# Side-chain choices in a minibinder for MntA

A tryptophan near the C-terminus stands out in this site on the protein adenylyltransferase MntA from Aphanizomenon flos-aquae. It shares a helix with a row of hydrophobic and charged side chains, which a 92-residue minibinder meets with its own helices and loops.

Target sequence: MQDKIPTIAELRELSLRLLTKIPYLKMLVLFGSRATGNINANSDWDFAVLYDEEKYNLYIQNNPLAAFVIPGILGEIFKINSDKIDIVELNHCSKLIAHFVARDGKVLYEEPGDEFDKFQQRVLLSNTEIKKIEKTKLENIENFLQRWGV

Starting binder sequence: MRLYEFFLVDDIEEEDAGLERLMEFVRSAARRRFGGGRTPRGRRAISRVPRRFADFLRRMPVGELSRDEVEERLRAKLAEALDQAEAEAAAE

The predicted pose of the binder on its target:
């Protein structure tokens, strides 16, 4: 399989086709190494999606596997290997993941109304908050490892 | 299996469960590498791997690396721990 890597501009243009297949999509963001430029040919594609909760809940009543097909839809439209696609749902993700998406993400699609700016204002963490999370996680890891026996 | 997921959850119970799966994955990799501990040398090597891997976890950077970079580092450190444990067991 030839590994053609689309540019951000190409992804943004192709993202206009997503609403016919994902009508509840409010925002699509590329994040992770492919957004920051620290990539290799084996890097995963990290995409974050924000759904309209009301539309999504109505949609899945008749389409219960909707979330499972999203990587396939993105792979088909973007012409990338869907097995290399990871999806984060911003409606239900950790604070640290939301922060990374807001800090490093590149918007591919958003509804009118500054959805990404609103998202950033809601989720960005200060350096102090990040350091507190880091300290707590390292403390938890140490406590776990001691209980585990190392 | 993705090794990094313990790191990026808010809930402590999910984090602990992920860490348990990670360390059991590490132990299983060691057992596969060293013949299930059938020999004294193999048992010594197996016992060393989790300890060496844990040293990396204690220093894991948070918020500086992408998920791919974290996963790559975890797998590289496991490979390193396996190689080091083998060398140490062979020297004894």
């Amino acid at each position: 399989m030839q590994d053609k890597i689309p540019t951000i501009a190409e992804l943004r243009e192709l993202s206009l086709r997503l609403l016919t297949k994902i009508p509840y999509l409010k925002m699509l963001v590329l994040f992770g190494s492919r957004a920051t430029g620290n990539i290799n040919a084996n890097s995963d594609w990290d995409f974050a999606v924000l759904y309209d909760e009301e539309k999504y809940n109505l949609y899945i009543q008749n389409n219960p596997l909707a979330a499972f097909v999203i990587p396939g839809i993105l792979g088909e439209i973007f012409k990338i290997n869907s097995d290399k696609i990871d999806i984060v749902e911003l409606n239900h993700c950790s604070k640290l993941i939301a922060h990374f998406v807001a800090r490093d993400g590149k918007v591919l699609y958003e509804e009118p109304g500054d959805e990404f700016d609103k998202f950033q204002q809601r989720v960005l963490l200060s350096n102090t908050e990040i350091k507190k999370i880091e300290k707590t996680k390292l403390e938890n890891i140490e406590n776990f490892l001691q209980r585990w026996g190392v | 299996m993705r090794l990094y997921e313990f790191f990026l959850v808010d809930d402590i119970e999910e984090e602990d469960a992920g860490l348990e799966r990670l360390m059991e994955f590490v132990r299983s990799a060691a057992r596969r590498r060293f013949g299930g501990g059938r020999t004294p040398r193999g048992r010594r090597a197996i016992s060393r791997v989790p300890r060496r891997f844990a040293d990396f976890l204690r220093r894991m950077p948070v918020g500086e690396l992408s998920r791919d970079e974290v996963e790559e580092r975890l797998r590289a450190k496991l490979a390193e721990a396996l190689d080091q444990a083998e060398a140490e067991a062979a020297a004894e």

All structures and effects on binding described here come from computation, not experiment. Each candidate is made from and compared with the parent sequence, meaning the best design up to that point. Edits are always in the binder.

1. What does Met23Phe do in the binder's first helix? Result: It is predicted to weaken binding, so Met23 stays. Both side chains lie against target Phe144, Leu145 and Trp148, but with the ring in place, binder Ala54, Leu57 and Arg58 each lose a packing contact. The rigid ring may push the binder's second helix out of position.

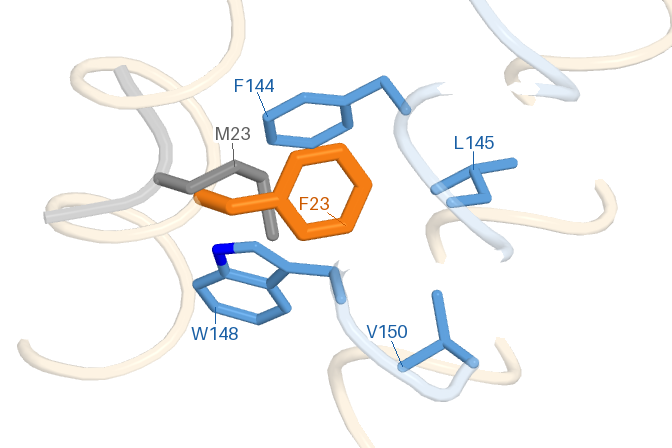
Met23Phe beside target Phe144, Leu145 and Trp148, with the old side chain in gray, the new one in orange and target residues in blue. Each close-up shows one of several predicted models, with close polar atoms joined by dashes; the text follows the consensus of the predictions, so the two can differ.

2. How does Glu20Tyr fare, one turn away? Result: Predicted binding is about the same, and the edit is not kept. The tyrosine retains the contact with target Phe144 and also reaches Trp148, but this extra aromatic contact brings no evident benefit.

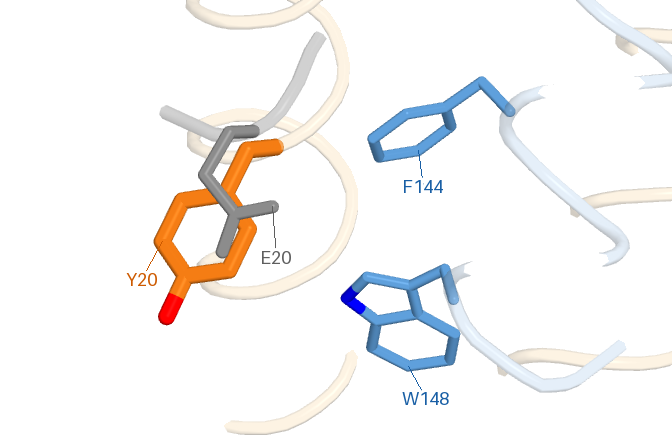
Glu20Tyr with target Phe144 and Trp148.

3. What about Phe7Ala + Leu8Phe, in the loop before the first helix? Result: The pair is predicted to strengthen binding greatly, and this candidate becomes the parent sequence. Binder Phe8 keeps the backbone hydrogen bond to target Ser94 and the packing against Leu96 and Ile97, while extending to Phe100. Binder position 7 loses its backbone hydrogen bond to target Lys137 and now only grazes the surface. The larger ring at position 8 plausibly fills the hydrophobic patch better, though neither edit is tested alone.

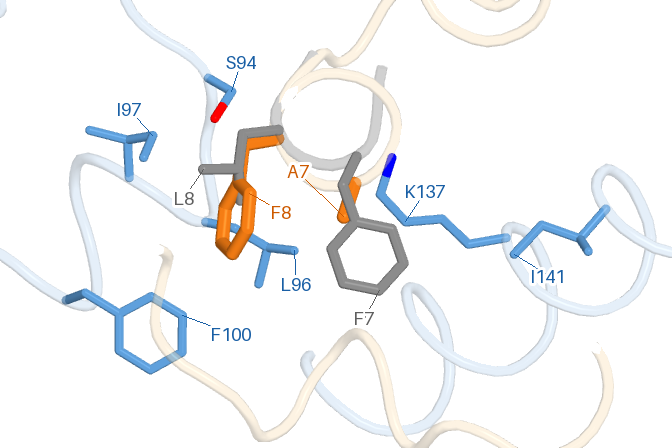
Phe7Ala + Leu8Phe among target Ser94, Leu96, Ile97, Phe100 and Lys137.

4. What follows from Ile12Pro + Arg67Lys + Asp68Glu, in the first and third helices? Result: Binding is predicted to weaken slightly, and the parent sequence stands. Proline gives up the isoleucine's contact with target Asn140. Lysine preserves the salt bridges to target Asp46 and Asp86 but no longer touches Phe31. The glutamate forms hydrogen bonds with target Ser33 and Ser43, apparently too little to offset the losses.

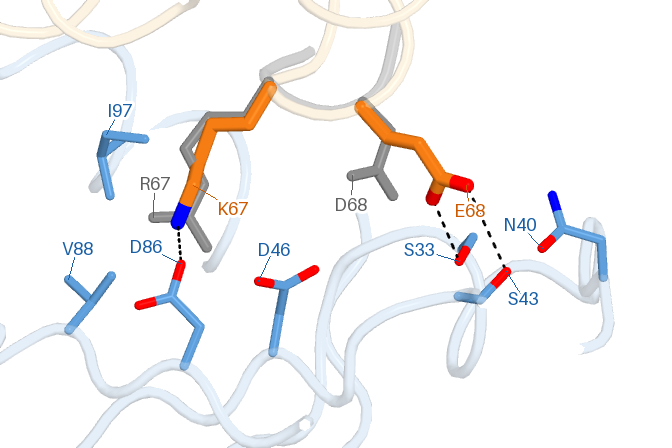
Arg67Lys + Asp68Glu near target Ser33, Ser43, Asp46, Asp86 and Ile97.

5. How does Met23Phe + Glu64Phe + Asp68Glu compare? Result: This set is predicted to weaken binding and is dropped. In the loop before the third helix, binder Phe64 trades a salt bridge with target Lys131 for packing along Ile130, Lys131 and Glu134. Binder Glu68 remains near the like charge of target Asp46. As in candidate 1, binder Leu57 loses its hold on target Leu145, which makes Met23Phe a likely contributor.

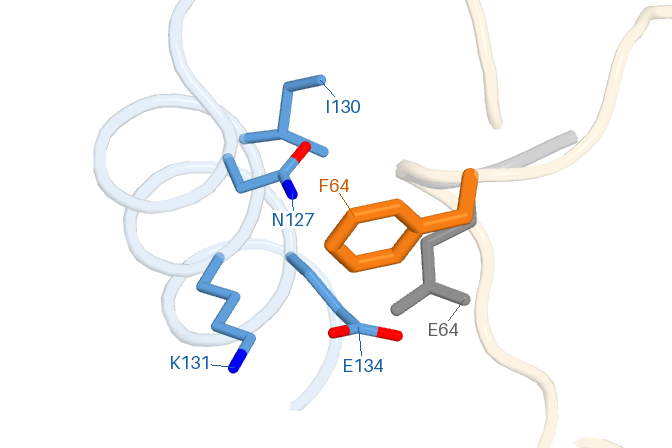
Glu64Phe beside target Ile130, Lys131 and Glu134.

6. What happens with Ile12Tyr + Met23Val, both in the first helix? Result: Together they are predicted to weaken binding, so neither is kept. The tyrosine stays on target Asn140 and adds a hydrogen bond to Arg147. The valine touches target Phe144 and Trp148 but misses Leu145. A short, branched side chain may suit this helical position less well than methionine, although the two edits cannot be separated.

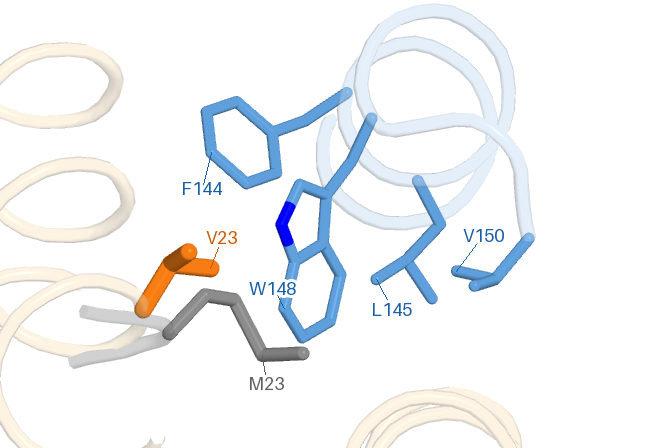
Met23Val with target Phe144, Leu145 and Trp148.

7. What does the loop edit Glu64Tyr do? Result: It leaves predicted binding essentially unchanged, and Glu64 stays. The glutamate pairs with target Lys131 but sits close to negatively charged Glu134, whereas the tyrosine rests against target Ile130 and Glu134. New packing and relief from repulsion may roughly balance the lost salt bridge.

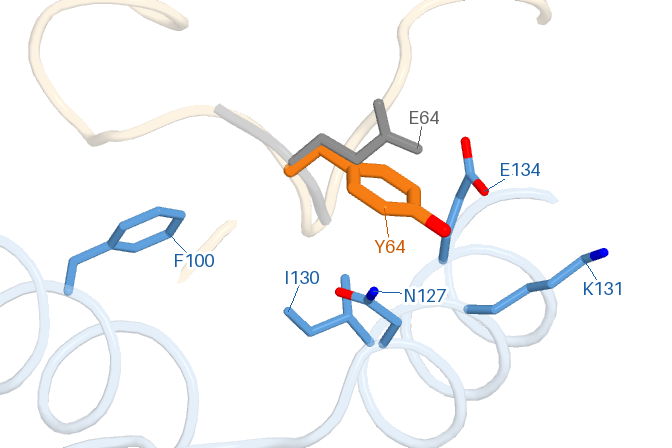
Glu64Tyr near target Ile130, Lys131 and Glu134.

8. How does Asp16Glu + Val62Ile + Leu65Met fare? Result: No clear change in binding is predicted, so the parent sequence is retained. In the first helix, binder Glu16 keeps the salt bridge to target Arg147 and adds contact with Phe144. In the loop, binder Ile62 gains a backbone hydrogen bond to target Glu134 but loses packing there and on Leu138. Binder position 65 only brushes target Phe100 with either side chain.

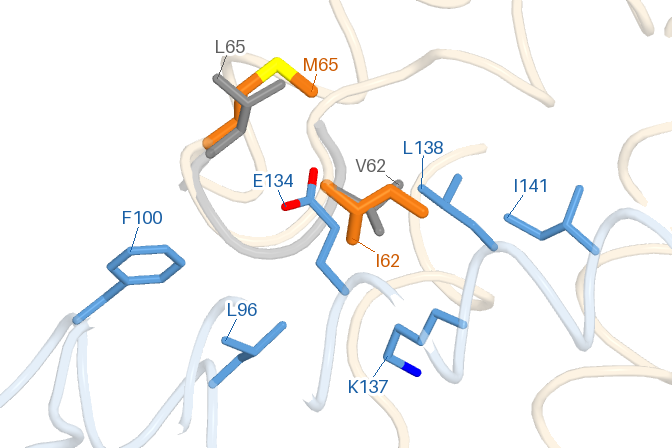
Val62Ile + Leu65Met with target Phe100, Glu134, Lys137 and Leu138.

9. What about Met60His, in the loop after the second helix? Result: Binding is predicted to weaken, and the edit is set aside. The methionine only skims target Glu134 and Leu138, and histidine makes no lasting contact, so direct interactions explain little. Nearby, binder Val62 loses its packing against target Glu134 and Lys137, which suggests a change in loop shape.

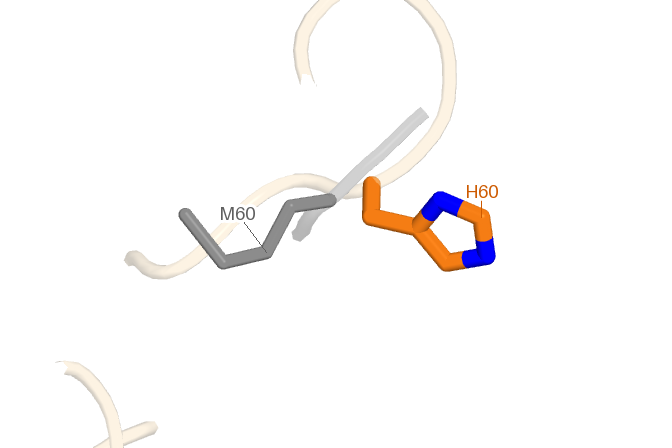
Met60His, with no target residue close enough to be drawn.

10. What comes of Leu19Ser + Arg58Trp, in the first and second helices? Result: The pair is predicted to weaken binding severely and is rejected. In the parent sequence, binder Leu19 rests on target Ile141 and Phe144. Binder Arg58 lies along target Glu142 and Leu145, forming a salt bridge to the former and a hydrogen bond to the backbone of Val150. The edited binder cannot be placed reliably, so its contacts are unknown, but it may have lost both a hydrophobic and a polar anchor.

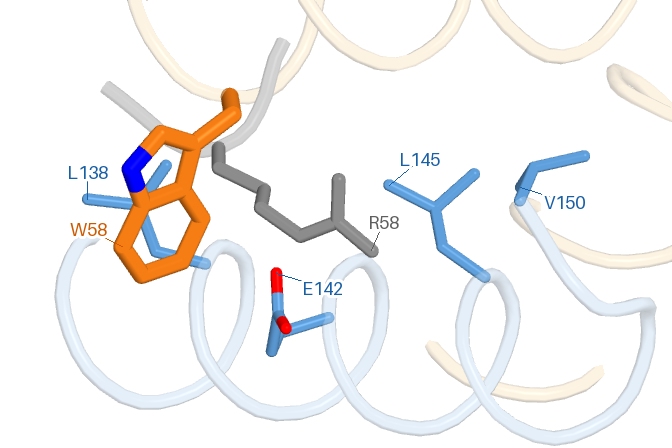
Arg58Trp with target Leu138, Glu142, Leu145 and Val150.

11. How does Glu15Met fare in the first helix? Result: It is predicted to strengthen binding slightly and joins the parent sequence. A salt bridge to target Lys137 gives way to packing against Lys137, Asn140 and Ile141. Next door, binder Asp16 gains a hydrogen bond to target Asn140 and contact with Phe144. The closer fit seems to be worth a little more than the charge pair.

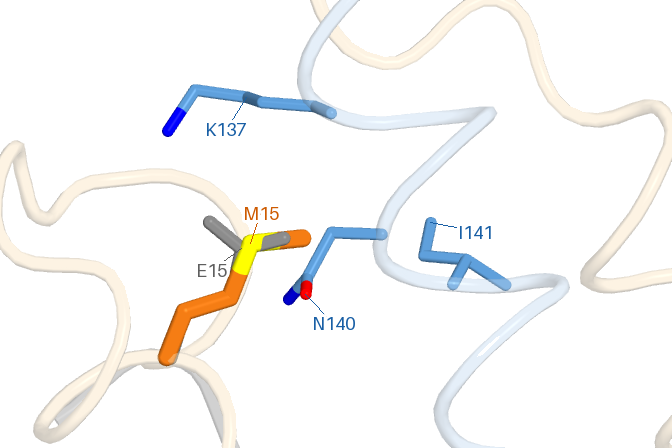
Glu15Met beside target Lys137, Asn140 and Ile141.

12. What is the effect of Tyr4Arg + Met15Gln + Met60Leu? Result: Predicted binding holds roughly level, and none of these edits is carried forward. In the binder's opening loop, Arg4 makes a salt bridge with target Asp86, which the tyrosine hardly reaches. The glutamine replaces the methionine's packing with a hydrogen bond to target Asn140, and the leucine stays at the fringe of the interface. Gains and losses may cancel.

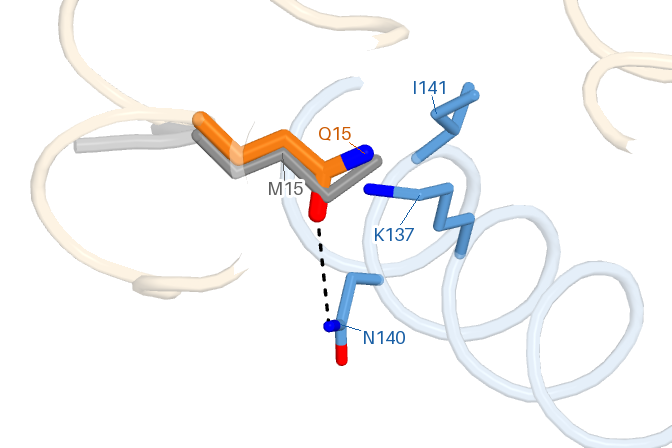
Met15Gln beside target Lys137, Asn140 and Ile141.

13. What does Leu19Trp do in the first helix? Result: The edit is predicted to weaken binding sharply, so Leu19 stays. Tryptophan still meets target Ile141 and Phe144 and even adds a hydrogen bond to Asn140. However, binder Phe8 loses contact with target Leu96 and Phe100, and binder Phe6 with target Ile141. The bulky ring probably fits only by displacing the opening loop.

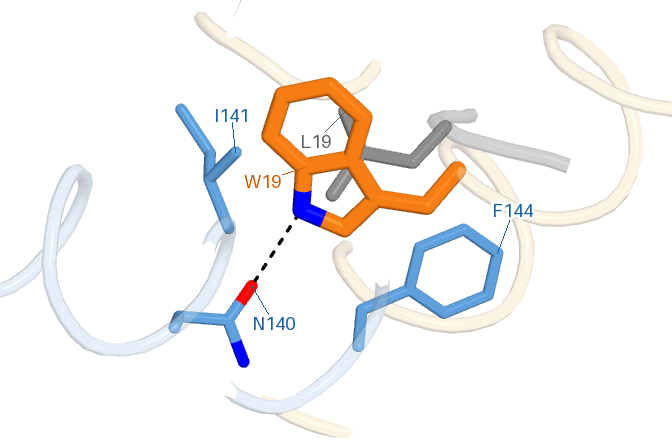
Leu19Trp with target Asn140, Ile141 and Phe144.

14. How does Met60Leu behave on its own? Result: Binding is predicted to stay much the same, and Met60 is retained. Both side chains make only glancing contact around target Leu138. Taken with the histidine in candidate 9, this suggests that an aliphatic side chain helps support the binder's own loop.

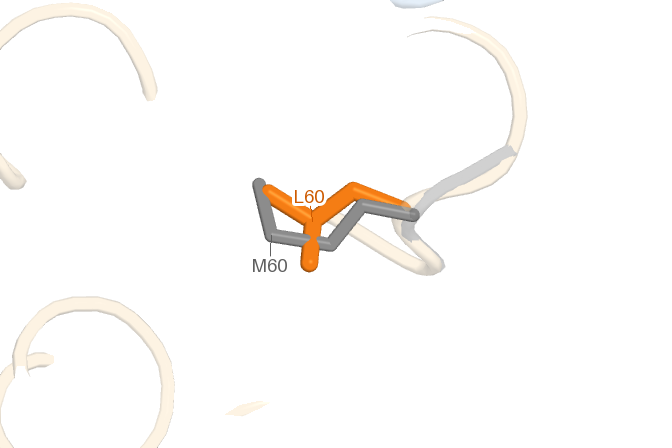
Met60Leu, with no target residue near enough to appear.

15. What happens with Leu19Ile + Arg58Met? Result: The combination is predicted to weaken binding and is not kept. Isoleucine touches the same target residues as leucine. Methionine preserves the packing against target Glu142 and Leu145, but loses the arginine's salt bridge and its hydrogen bond to the target's Val150 backbone. Those missing polar bonds are a plausible cause, though the altered branching at binder position 19 may also matter.

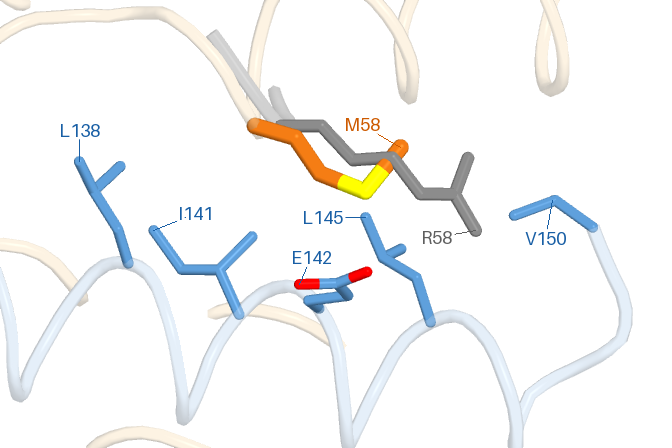
Arg58Met near target Glu142, Leu145 and Val150.

16. What about Pro50Ile + Val62Ile + Ser66Thr, in the second helix and the loop after it? Result: These edits are predicted to strengthen binding slightly and enter the parent sequence. Binder Thr66 settles against target Phe100, which serine scarcely touches. Binder Ile50 stays on target Trp148, and binder Ile62 keeps the valine's contacts with target Glu134, Lys137 and Leu138. Hydrogen bonds also appear from binder Glu20 to target Trp148 and from the backbone of binder Gly63 to target Glu134. Slightly larger side chains may give a snugger fit, but no single edit can take the credit.

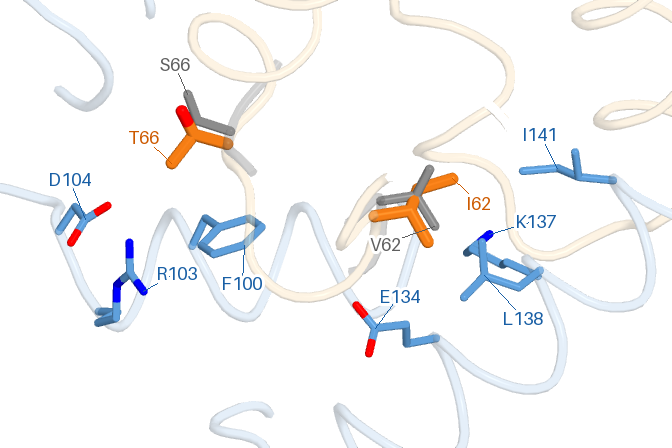
Val62Ile + Ser66Thr among target Phe100, Glu134, Lys137 and Leu138.

The best design overall is candidate 16, which carries Phe7Ala + Leu8Phe + Glu15Met + Pro50Ile + Val62Ile + Ser66Thr. It is predicted to bind far more strongly than the starting binder, and its interface is modelled with confidence.

Final binder sequence: MRLYEFAFVDDIEEMDAGLERLMEFVRSAARRRFGGGRTPRGRRAISRVIRRFADFLRRMPIGELTRDEVEERLRAKLAEALDQAEAEAAAE

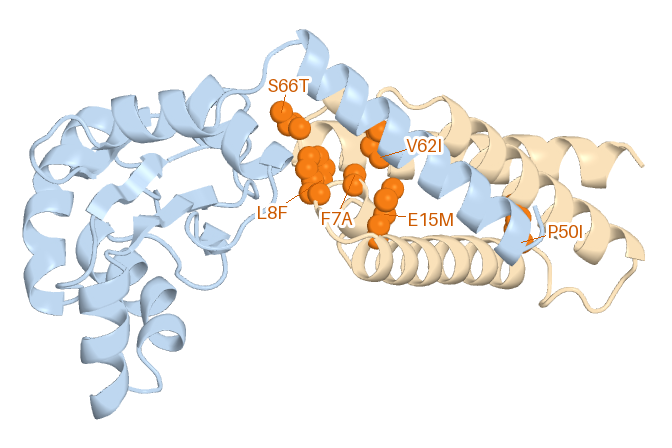
The whole final complex, with the target in pale blue, the binder in pale orange and the side chains that differ from the start as orange spheres.

What does this target want from a binder? The predictions favor well-fitted hydrophobic cover on two surfaces. The target patch of Leu96, Ile97 and Phe100 is best served by phenylalanine at binder position 8, tested together with alanine at 7, and threonine at 66 adds contact at Phe100. The target helix running through Ile141, Phe144, Leu145 and Trp148 favors medium-sized aliphatic side chains: leucine at binder position 19, methionine at 23 and, by a small margin over glutamate, methionine at 15.

Around these surfaces, the favored designs keep complementary charges, with binder Arg58 facing target Glu142, binder Asp16 facing target Arg147, and binder Arg67 facing target Asp46 and Asp86. Binder positions 20 and 64 tolerate tyrosine, and position 60 accepts methionine or leucine. The predictions argue against tryptophan at 19, phenylalanine at 23, histidine at 60, and replacing Leu19 and Arg58 together. Above all, they disfavor added bulk that keeps its local contacts at the expense of packing elsewhere.